Engineer: The target is a DUF2493 domain-containing protein from Pseudonocardiaceae: MTRSRILVTGSRDWMDQPFIEYILATWRRHYPDAVLVHGDCRGADRMAGEIWSHWGLPVEAHPADWGTHGHAAGPRRNQRMVTLGADICLAFLTPSSRGTRHCAQLAEAAGIPVYRYVPEESP

The starting nanobody, numbered sequentially along its chain, is: QWQLVESGGGLVQAGGSLRLSCTASGFISSVAGVGWYRQTAGNEREWVAFITSDGRTSYADSVKGRFTISRDNAKNTVYLQMNSLKPEDTAVYYCAALLLRSPFSPYYKYYWGQGTPVTVSS

Modelled complex:
């Protein structure tokens, strides 16, 4: 049987670990044995991976090869992750989240359901 | 709009204990959970503990085993029991309620209290 795949993409300046943990715990109930797939960036990607791994669940990291591809490494890594497939994509966005928006857009174009999480300004 | 009020802060010697309280002033229709955060001057707020509406708890590594978050629904209050306090726990402690109607909703928001200072002397 093939494990379900949860693709996580998120901003490198994301700092809200309890929010990511809340969302991941909720989706874990729907996909209890899923592999968590992420791009191994600081911020949301690594937070998500650390949470999932702490729960004893498998993590698949896809770091970009900046040495080989320079500024194109991020987009190439995003396309590779999407091409491998996922059952859902969880996107954790800040206003400056260009790479996260790119990965979410690729997933959406590939027919992967995408859930975008955006903090609103406080009162 | 409802508000959060923290209380229970103060001065305590290292190794001591404090219990912080966070009381909501109104009904909460869309709260996913309540958390405690702390901040020292010149630094960003740091997450400490979180309790979900269905009772799941989580803690930052720096406080695991020493702090316990709990909820009393009858009093509309969330508590942070802080044991084995260290000087590095000195901070202003804030509670915050996470507003998220559904994990499928794209937006979320925190409502913040005004903070209660905690000083741990060596």
């Amino acid at each position: 049987m093939t494990r379900s795949r949860i693709l996580v993409t998120g901003s490198r300046d994301w700092m809200d670990q309890p929010f990511i943990e809340y969302i991941l715990a909720t989706w874990r109930r729907h996909y209890p044995d899923a592999v968590l797939v992420h791009g191994d960036c600081r911020g949301a990607d690594r937070m998500a991976g650390e949470i999932w791994s702490h729960w004893g669940l498998p993590v698949e990291a896809h770091p970009a090869d900046w040495g080989t591809h320079g500024h194109a490494a991020g987009p190439r890594r995003n396309q590779r992750m999407v091409t491998l497939g996922a059952d859902i994509c969880l996107a954790f966005l800040t206003p400056s989240s260009r790479g996260t928006r790119h990965c979410a857009q690729l997933a959406e174009a590939a027919g992967i359901p995408v859930y975008r999480y955006v903090p609103e300004e406080s009162p | 709009q409802w508000q959060l009020v923290e209380s229970g802060g103060g001065l305590v010697q290292a190794g001591g204990s404090l219990r912080l309280s966070c009381t909501a002033s109104g009904f909460i229709s869309s709260v996913a959970g309540v958390g405690w955060y702390r901040q020292t001057a010149g630094n960003e707020r740091e997450w400490v503990a979180f309790i979900t509406s269905d009772g799941r708890t989580s803690y930052a590594d720096s406080v695991k085993g020493r702090f316990t978050i709990s909820r009393d629904n009858a009093k509309n209050t969330v508590y942070l029991q802080m044991n084995s306090l260290k000087p590095e726990d000195t901070a202003v402690y804030y509670c915050a309620a996470l507003l998220l109607r559904s994990p499928f909703s794209p937006y979320y928001k925190y409502y913040w209290g005004q903070g209660t200072p905690v000083t741990v002397s060596s």

Analyst: All structures and binding effects here are model predictions, not experimental findings.

Engineer: Is predicted binding enhanced by F104Y, in the binder's CDR3?

Analyst: No, it is essentially unaltered. Phe104 rests against the target's Trp27 and Tyr115. Tyrosine keeps that packing and adds a hydrogen bond to target His30, while the binder's Tyr107 loses contact with target Glu120. The hydroxyl brings no apparent net benefit, so Phe104 stays.

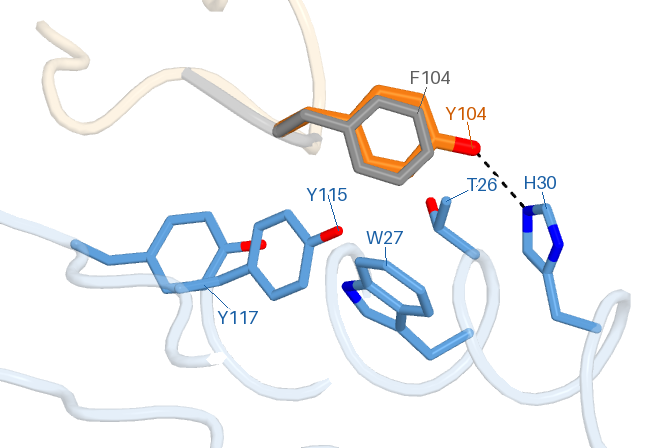
F104Y near target Trp27, His30 and Tyr115, with the old side chain gray, the new one orange and target residues blue. Dashes in these pictures mark polar contacts in a single prediction; the discussion ignores those that don't recur across predictions.

Engineer: Is Y110N, also in CDR3, expected to keep, gain or lose binding?

Analyst: It is likely to lose binding. Tyr110 both lies against the target's Asp16 and hydrogen-bonds to it. The mutant has no reliable modelled pose, so I can only infer that a short amide fails to replace the ring's reach and surface. Tyr110 stays.

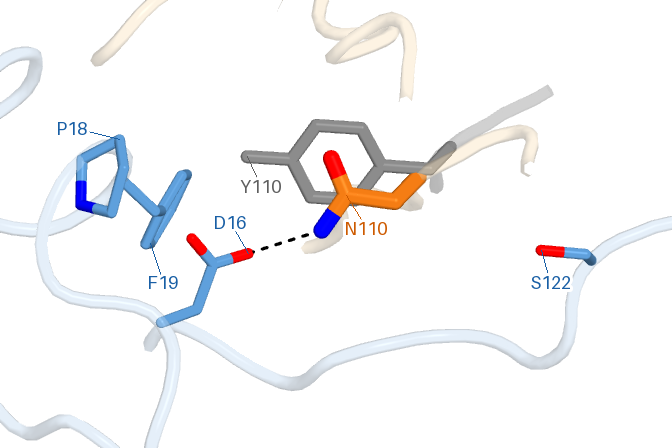
Y110N with target Asp16, Pro18, Phe19 and Ser122.

Engineer: Tell me if F104Q with Y108L compromises binding.

Analyst: Yes, predicted binding is compromised. Besides losing the ring at 104, this mutant gives up CDR3's Tyr108, which nestles against target Trp14, Phe19, Val118 and Pro119. Tyr108 also hydrogen-bonds to target Asp16 and pairs its backbone with those of Val118 and Glu120. Neither replacement can be placed with confidence. Lost aromatic packing is a plausible cause, but the substitutions cannot be judged separately, and both are dropped.

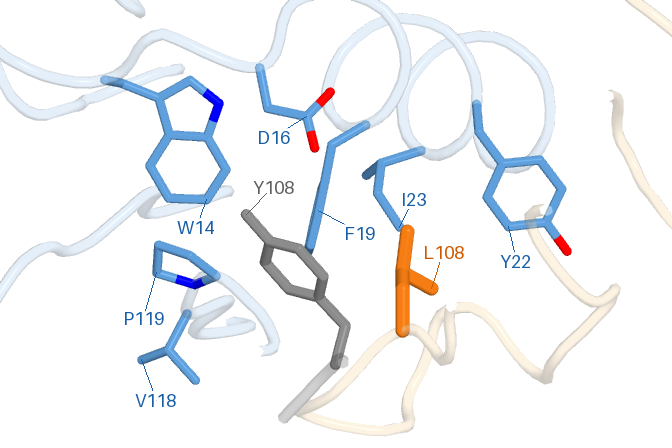
Y108L among target Trp14, Asp16, Phe19, Val118 and Pro119.

Engineer: After Y110K, does the binder attach better than before?

Analyst: No, it is predicted to attach less well. Lysine could in principle pair with the target's Asp16, but no dependable pose supports that. A flexible, positive chain seems a poor substitute for tyrosine's packing and hydrogen bond. The starting design remains the baseline.

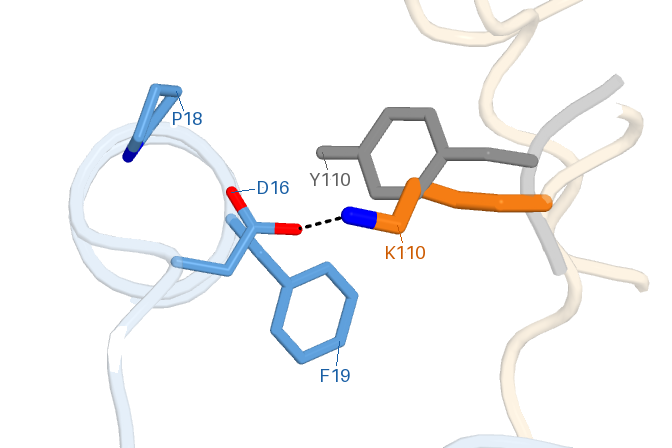
Y110K beside target Asp16, Pro18 and Phe19.

Engineer: Is binding enhanced by the CDR3 pair P106Q and K109Y?

Analyst: Yes, predicted binding is greatly enhanced, and this mutant becomes the baseline. Pro106 offers only a backbone hydrogen bond with target Val118. Glutamine preserves it and also packs against Arg116 and Val118. Lys109 merely grazes the target's Glu120 and Glu121, whereas tyrosine lies along Glu120, Ser122 and Pro123 in the C-terminal tail. The binder's Tyr110 also gains a backbone hydrogen bond to Ser122. Both substitutions add contact surface, so this comparison cannot divide the credit.

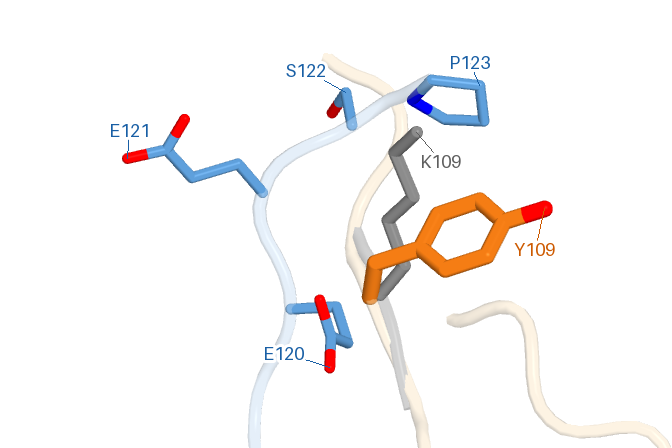
K109Y alongside target Glu120, Glu121, Ser122 and Pro123.

Engineer: Should I expect R101P with Q106P to keep, gain or lose binding?

Analyst: It is likely to lose a great deal. CDR3 position 101 makes no lasting contact with the target as either arginine or proline. Restoring Pro106 keeps the backbone bond but removes the packing against target Arg116 and Val118, and the binder's Leu98 loses touch with target Tyr22. The missing packing may explain the drop, though Pro101 could also alter the loop's shape. Neither is kept.

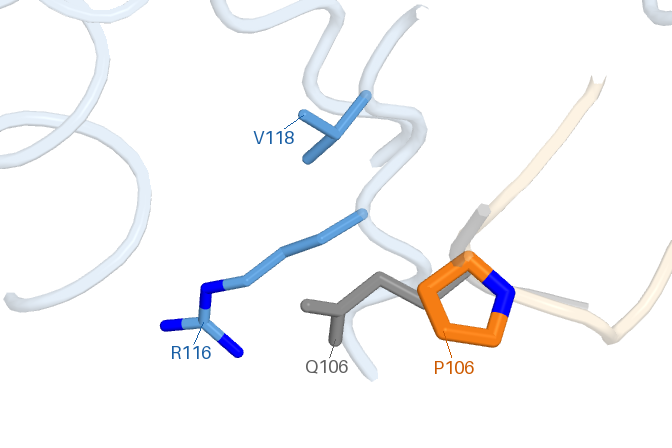
Q106P with target Arg116 and Val118.

Engineer: Tell me if Y109L compromises binding.

Analyst: Yes, modelled binding is compromised. Leucine still touches target Glu120 but no longer reaches Ser122 or Pro123, and the binder's Tyr108 loses its hydrogen bond to target Asp16. This suggests that the broad ring covers the tail in a way the smaller aliphatic group cannot. Tyr109 stays.

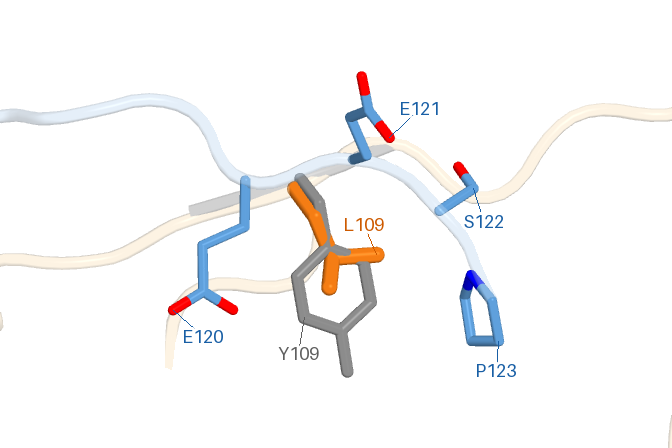
Y109L beside the target stretch from Glu120 to Pro123.

Engineer: With L100I in CDR3, does the binder attach better than the baseline?

Analyst: Yes, it is predicted to attach better, and Ile100 is carried forward. Both isomers sit against Phe19 and Tyr22 on a target helix, so the contacts do not explain the gain. Isoleucine branches closer to the backbone, which might steady the loop or fit those rings more snugly.

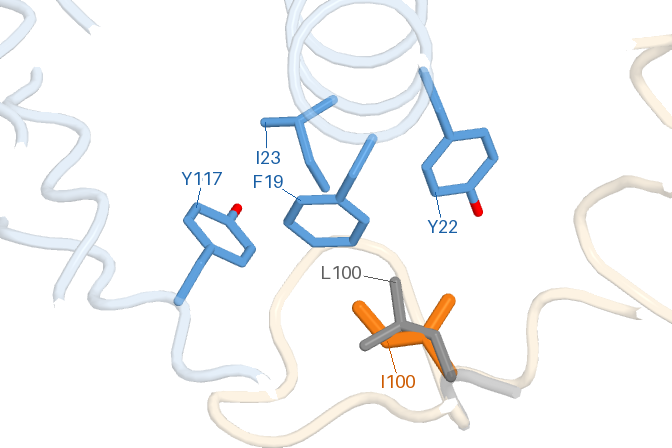
L100I near target Phe19, Tyr22, Ile23 and Tyr117.

Engineer: Is binding enhanced by A32P, in CDR1?

Analyst: Yes, computed binding is enhanced, and Pro32 joins the baseline. Alanine and proline both touch the target's Tyr22, so no new partner accounts for it. Proline often sits well against an aromatic face, and it also restricts the backbone. Either could help here, but that is inference.

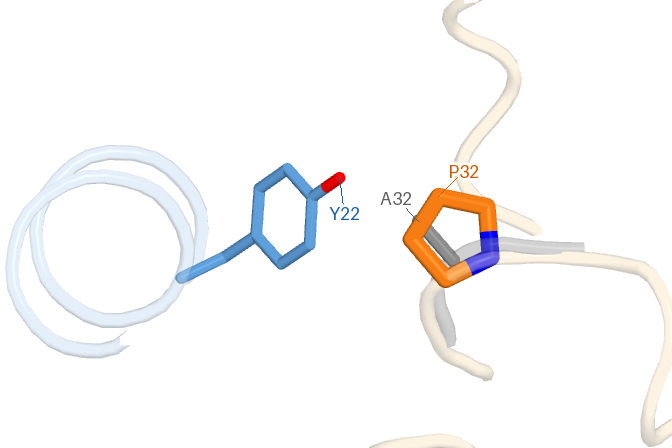
A32P next to target Tyr22.

Engineer: Is the Y110R mutant expected to keep, gain or lose binding?

Analyst: It is likely to lose binding by a wide margin. Arginine retains the packing against target Asp16 and the backbone hydrogen bond to Ser122, and a salt bridge replaces tyrosine's hydrogen bond to Asp16. Those contacts look favorable and do not explain the loss. Perhaps the charge pair cannot repay the cost of shedding water and ordering a flexible chain. Together with asparagine and lysine, arginine points to a preference for tyrosine's rigid shape, and Tyr110 stays.

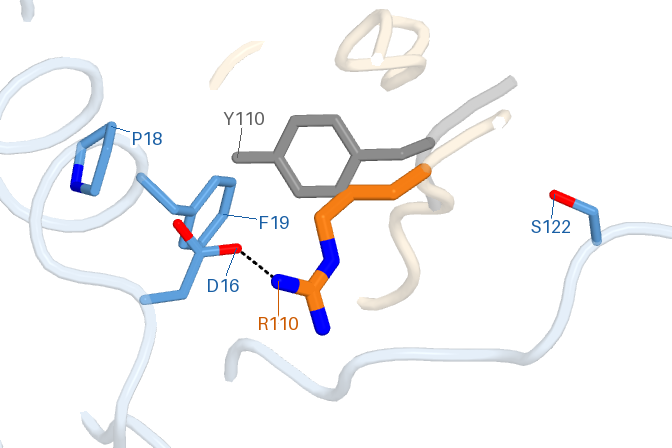
Y110R with target Asp16, Pro18, Phe19 and Ser122.

Engineer: Tell me if Q106P on its own compromises binding.

Analyst: Yes, predicted binding is severely compromised. The backbone bond with target Val118 survives, but the packing against Arg116 and Val118 disappears. New packing between the binder's Tyr108 and target Asp16 does not compensate. With the substitution isolated, Gln106 clearly matters in its own right, probably because its longer side chain lies across the target strand. It remains in the baseline.

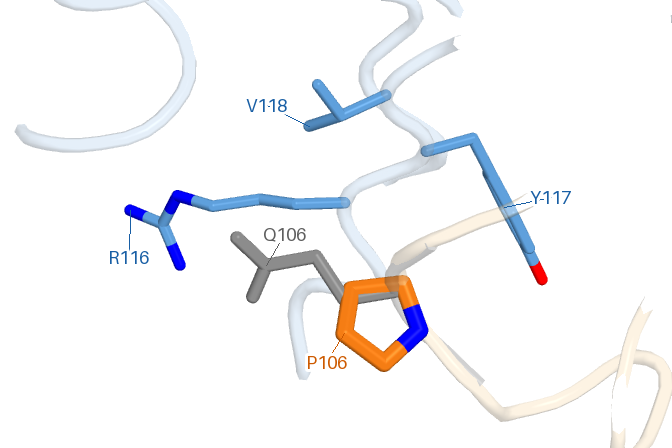
Q106P beside target Arg116, Tyr117 and Val118.

Engineer: After Y108R, does the binder attach better than before?

Analyst: No, it is expected to attach far less well, so Tyr108 stays. The tyrosine combines packing against target Trp14, Phe19, Val118 and Pro119 with a hydrogen bond to Asp16. Where arginine would sit is uncertain. Its charge is probably ill suited to that largely nonpolar patch, even with an aspartate nearby.

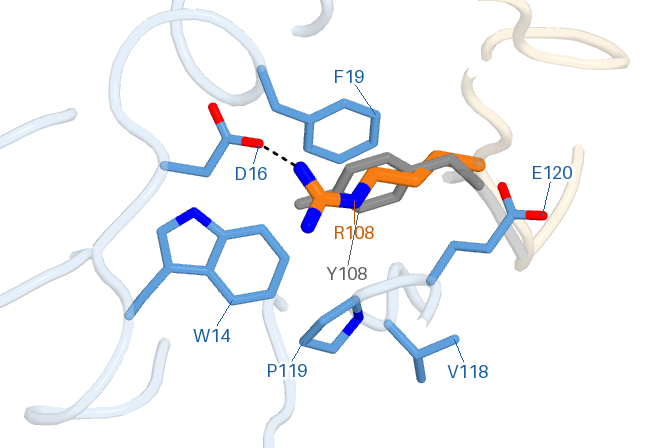
Y108R among target Trp14, Asp16, Phe19, Val118, Pro119 and Glu120.

Engineer: Is binding enhanced by I100M together with Y108S?

Analyst: No, predicted binding is sharply diminished, and neither substitution is kept. There is no trustworthy pose from which to read new contacts. Serine is presumably too small to fill Tyr108's place, and flexible methionine may not reproduce Ile100's fit against target Phe19 and Tyr22. The loss agrees with the other mutants at 108, but methionine's share is unknown.

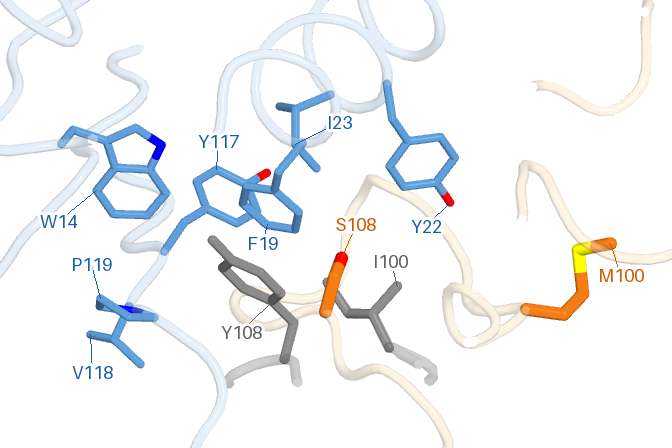
Y108S and I100M with target Trp14, Phe19, Tyr22, Val118 and Pro119.

Engineer: Should Y107P with Y110F keep, gain or lose binding?

Analyst: It is likely to lose heavily, leaving the baseline unchanged. CDR3's Tyr107 leans on target Val118 and Glu120. Proline removes that aromatic ring and might distort the neighboring backbone pairing. Phenylalanine at 110 keeps a ring but lacks the hydroxyl for bonding to target Asp16. The mutant's arrangement is too uncertain to confirm either idea, and this pair cannot show what the hydroxyl alone is worth.

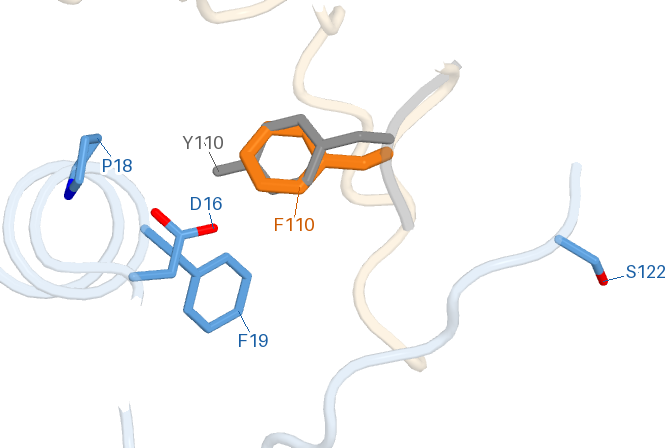
Y110F near target Asp16, Pro18, Phe19 and Ser122.

Engineer: With Q106P and Y107R, does the binder attach better than the baseline?

Analyst: No, it is predicted to attach much less well, and both are dropped. Arg107 still touches target Glu120 and adds a salt bridge to it, but gives up tyrosine's contact with Val118. Pro106 again keeps only its backbone bond. Since Q106P alone causes a large loss, arginine's own effect is unclear, beyond its failure to rescue the mutant.

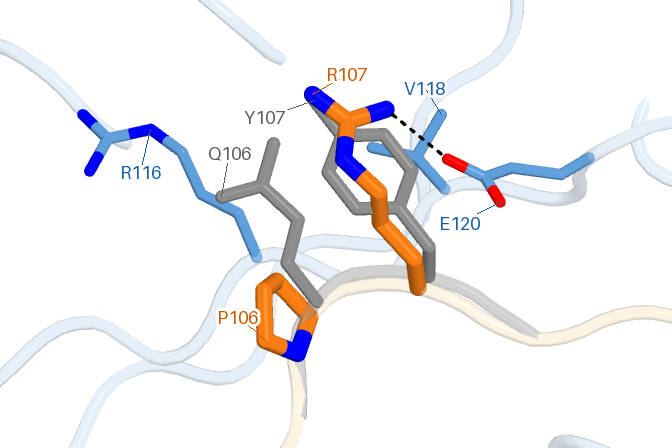
Q106P and Y107R with target Arg116, Val118 and Glu120.

Engineer: Which design ranks best overall?

Analyst: The one carrying A32P, L100I, P106Q and K109Y, which has a confidently modelled interface and is predicted to bind far better than the start: QWQLVESGGGLVQAGGSLRLSCTASGFISSVPGVGWYRQTAGNEREWVAFITSDGRTSYADSVKGRFTISRDNAKNTVYLQMNSLKPEDTAVYYCAALLIRSPFSQYYYYYWGQGTPVTVSS

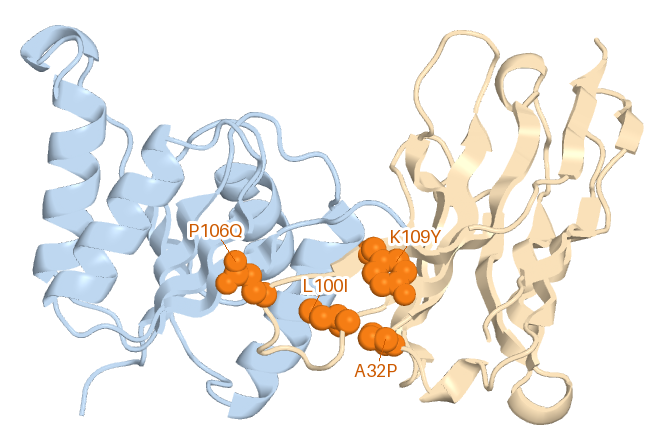
The whole final complex, with the target pale blue, the binder pale orange and side chains that differ from the start as orange spheres.

Engineer: What does this target want from a binder?

Analyst: The predictions favor a CDR3 that pairs its backbone with target Val118 and Glu120 while covering the surrounding surface. Binder Tyr108 is central, supplying a large ring and a hydrogen bond to target Asp16, which Tyr110 also engages. Gln106 provides reach across the target strand, flanked by Tyr107, and Tyr109 lays a broad ring along the tail.

Against the target helix, they favor compact nonpolar side chains: Ile100 on Phe19 and Tyr22, and Pro32 on Tyr22. At binder position 104, phenylalanine and tyrosine serve about equally. Framework Trp47 and Phe50 touch target Pro18, though no mutant tests them.

The predictions argue against proline at 106, leucine at 109, and trading the tyrosines at 108 or 110 for smaller or charged residues. Although the site is rich in acidic residues, no mutant that introduces a positive side chain improves predicted binding, even when a salt bridge forms.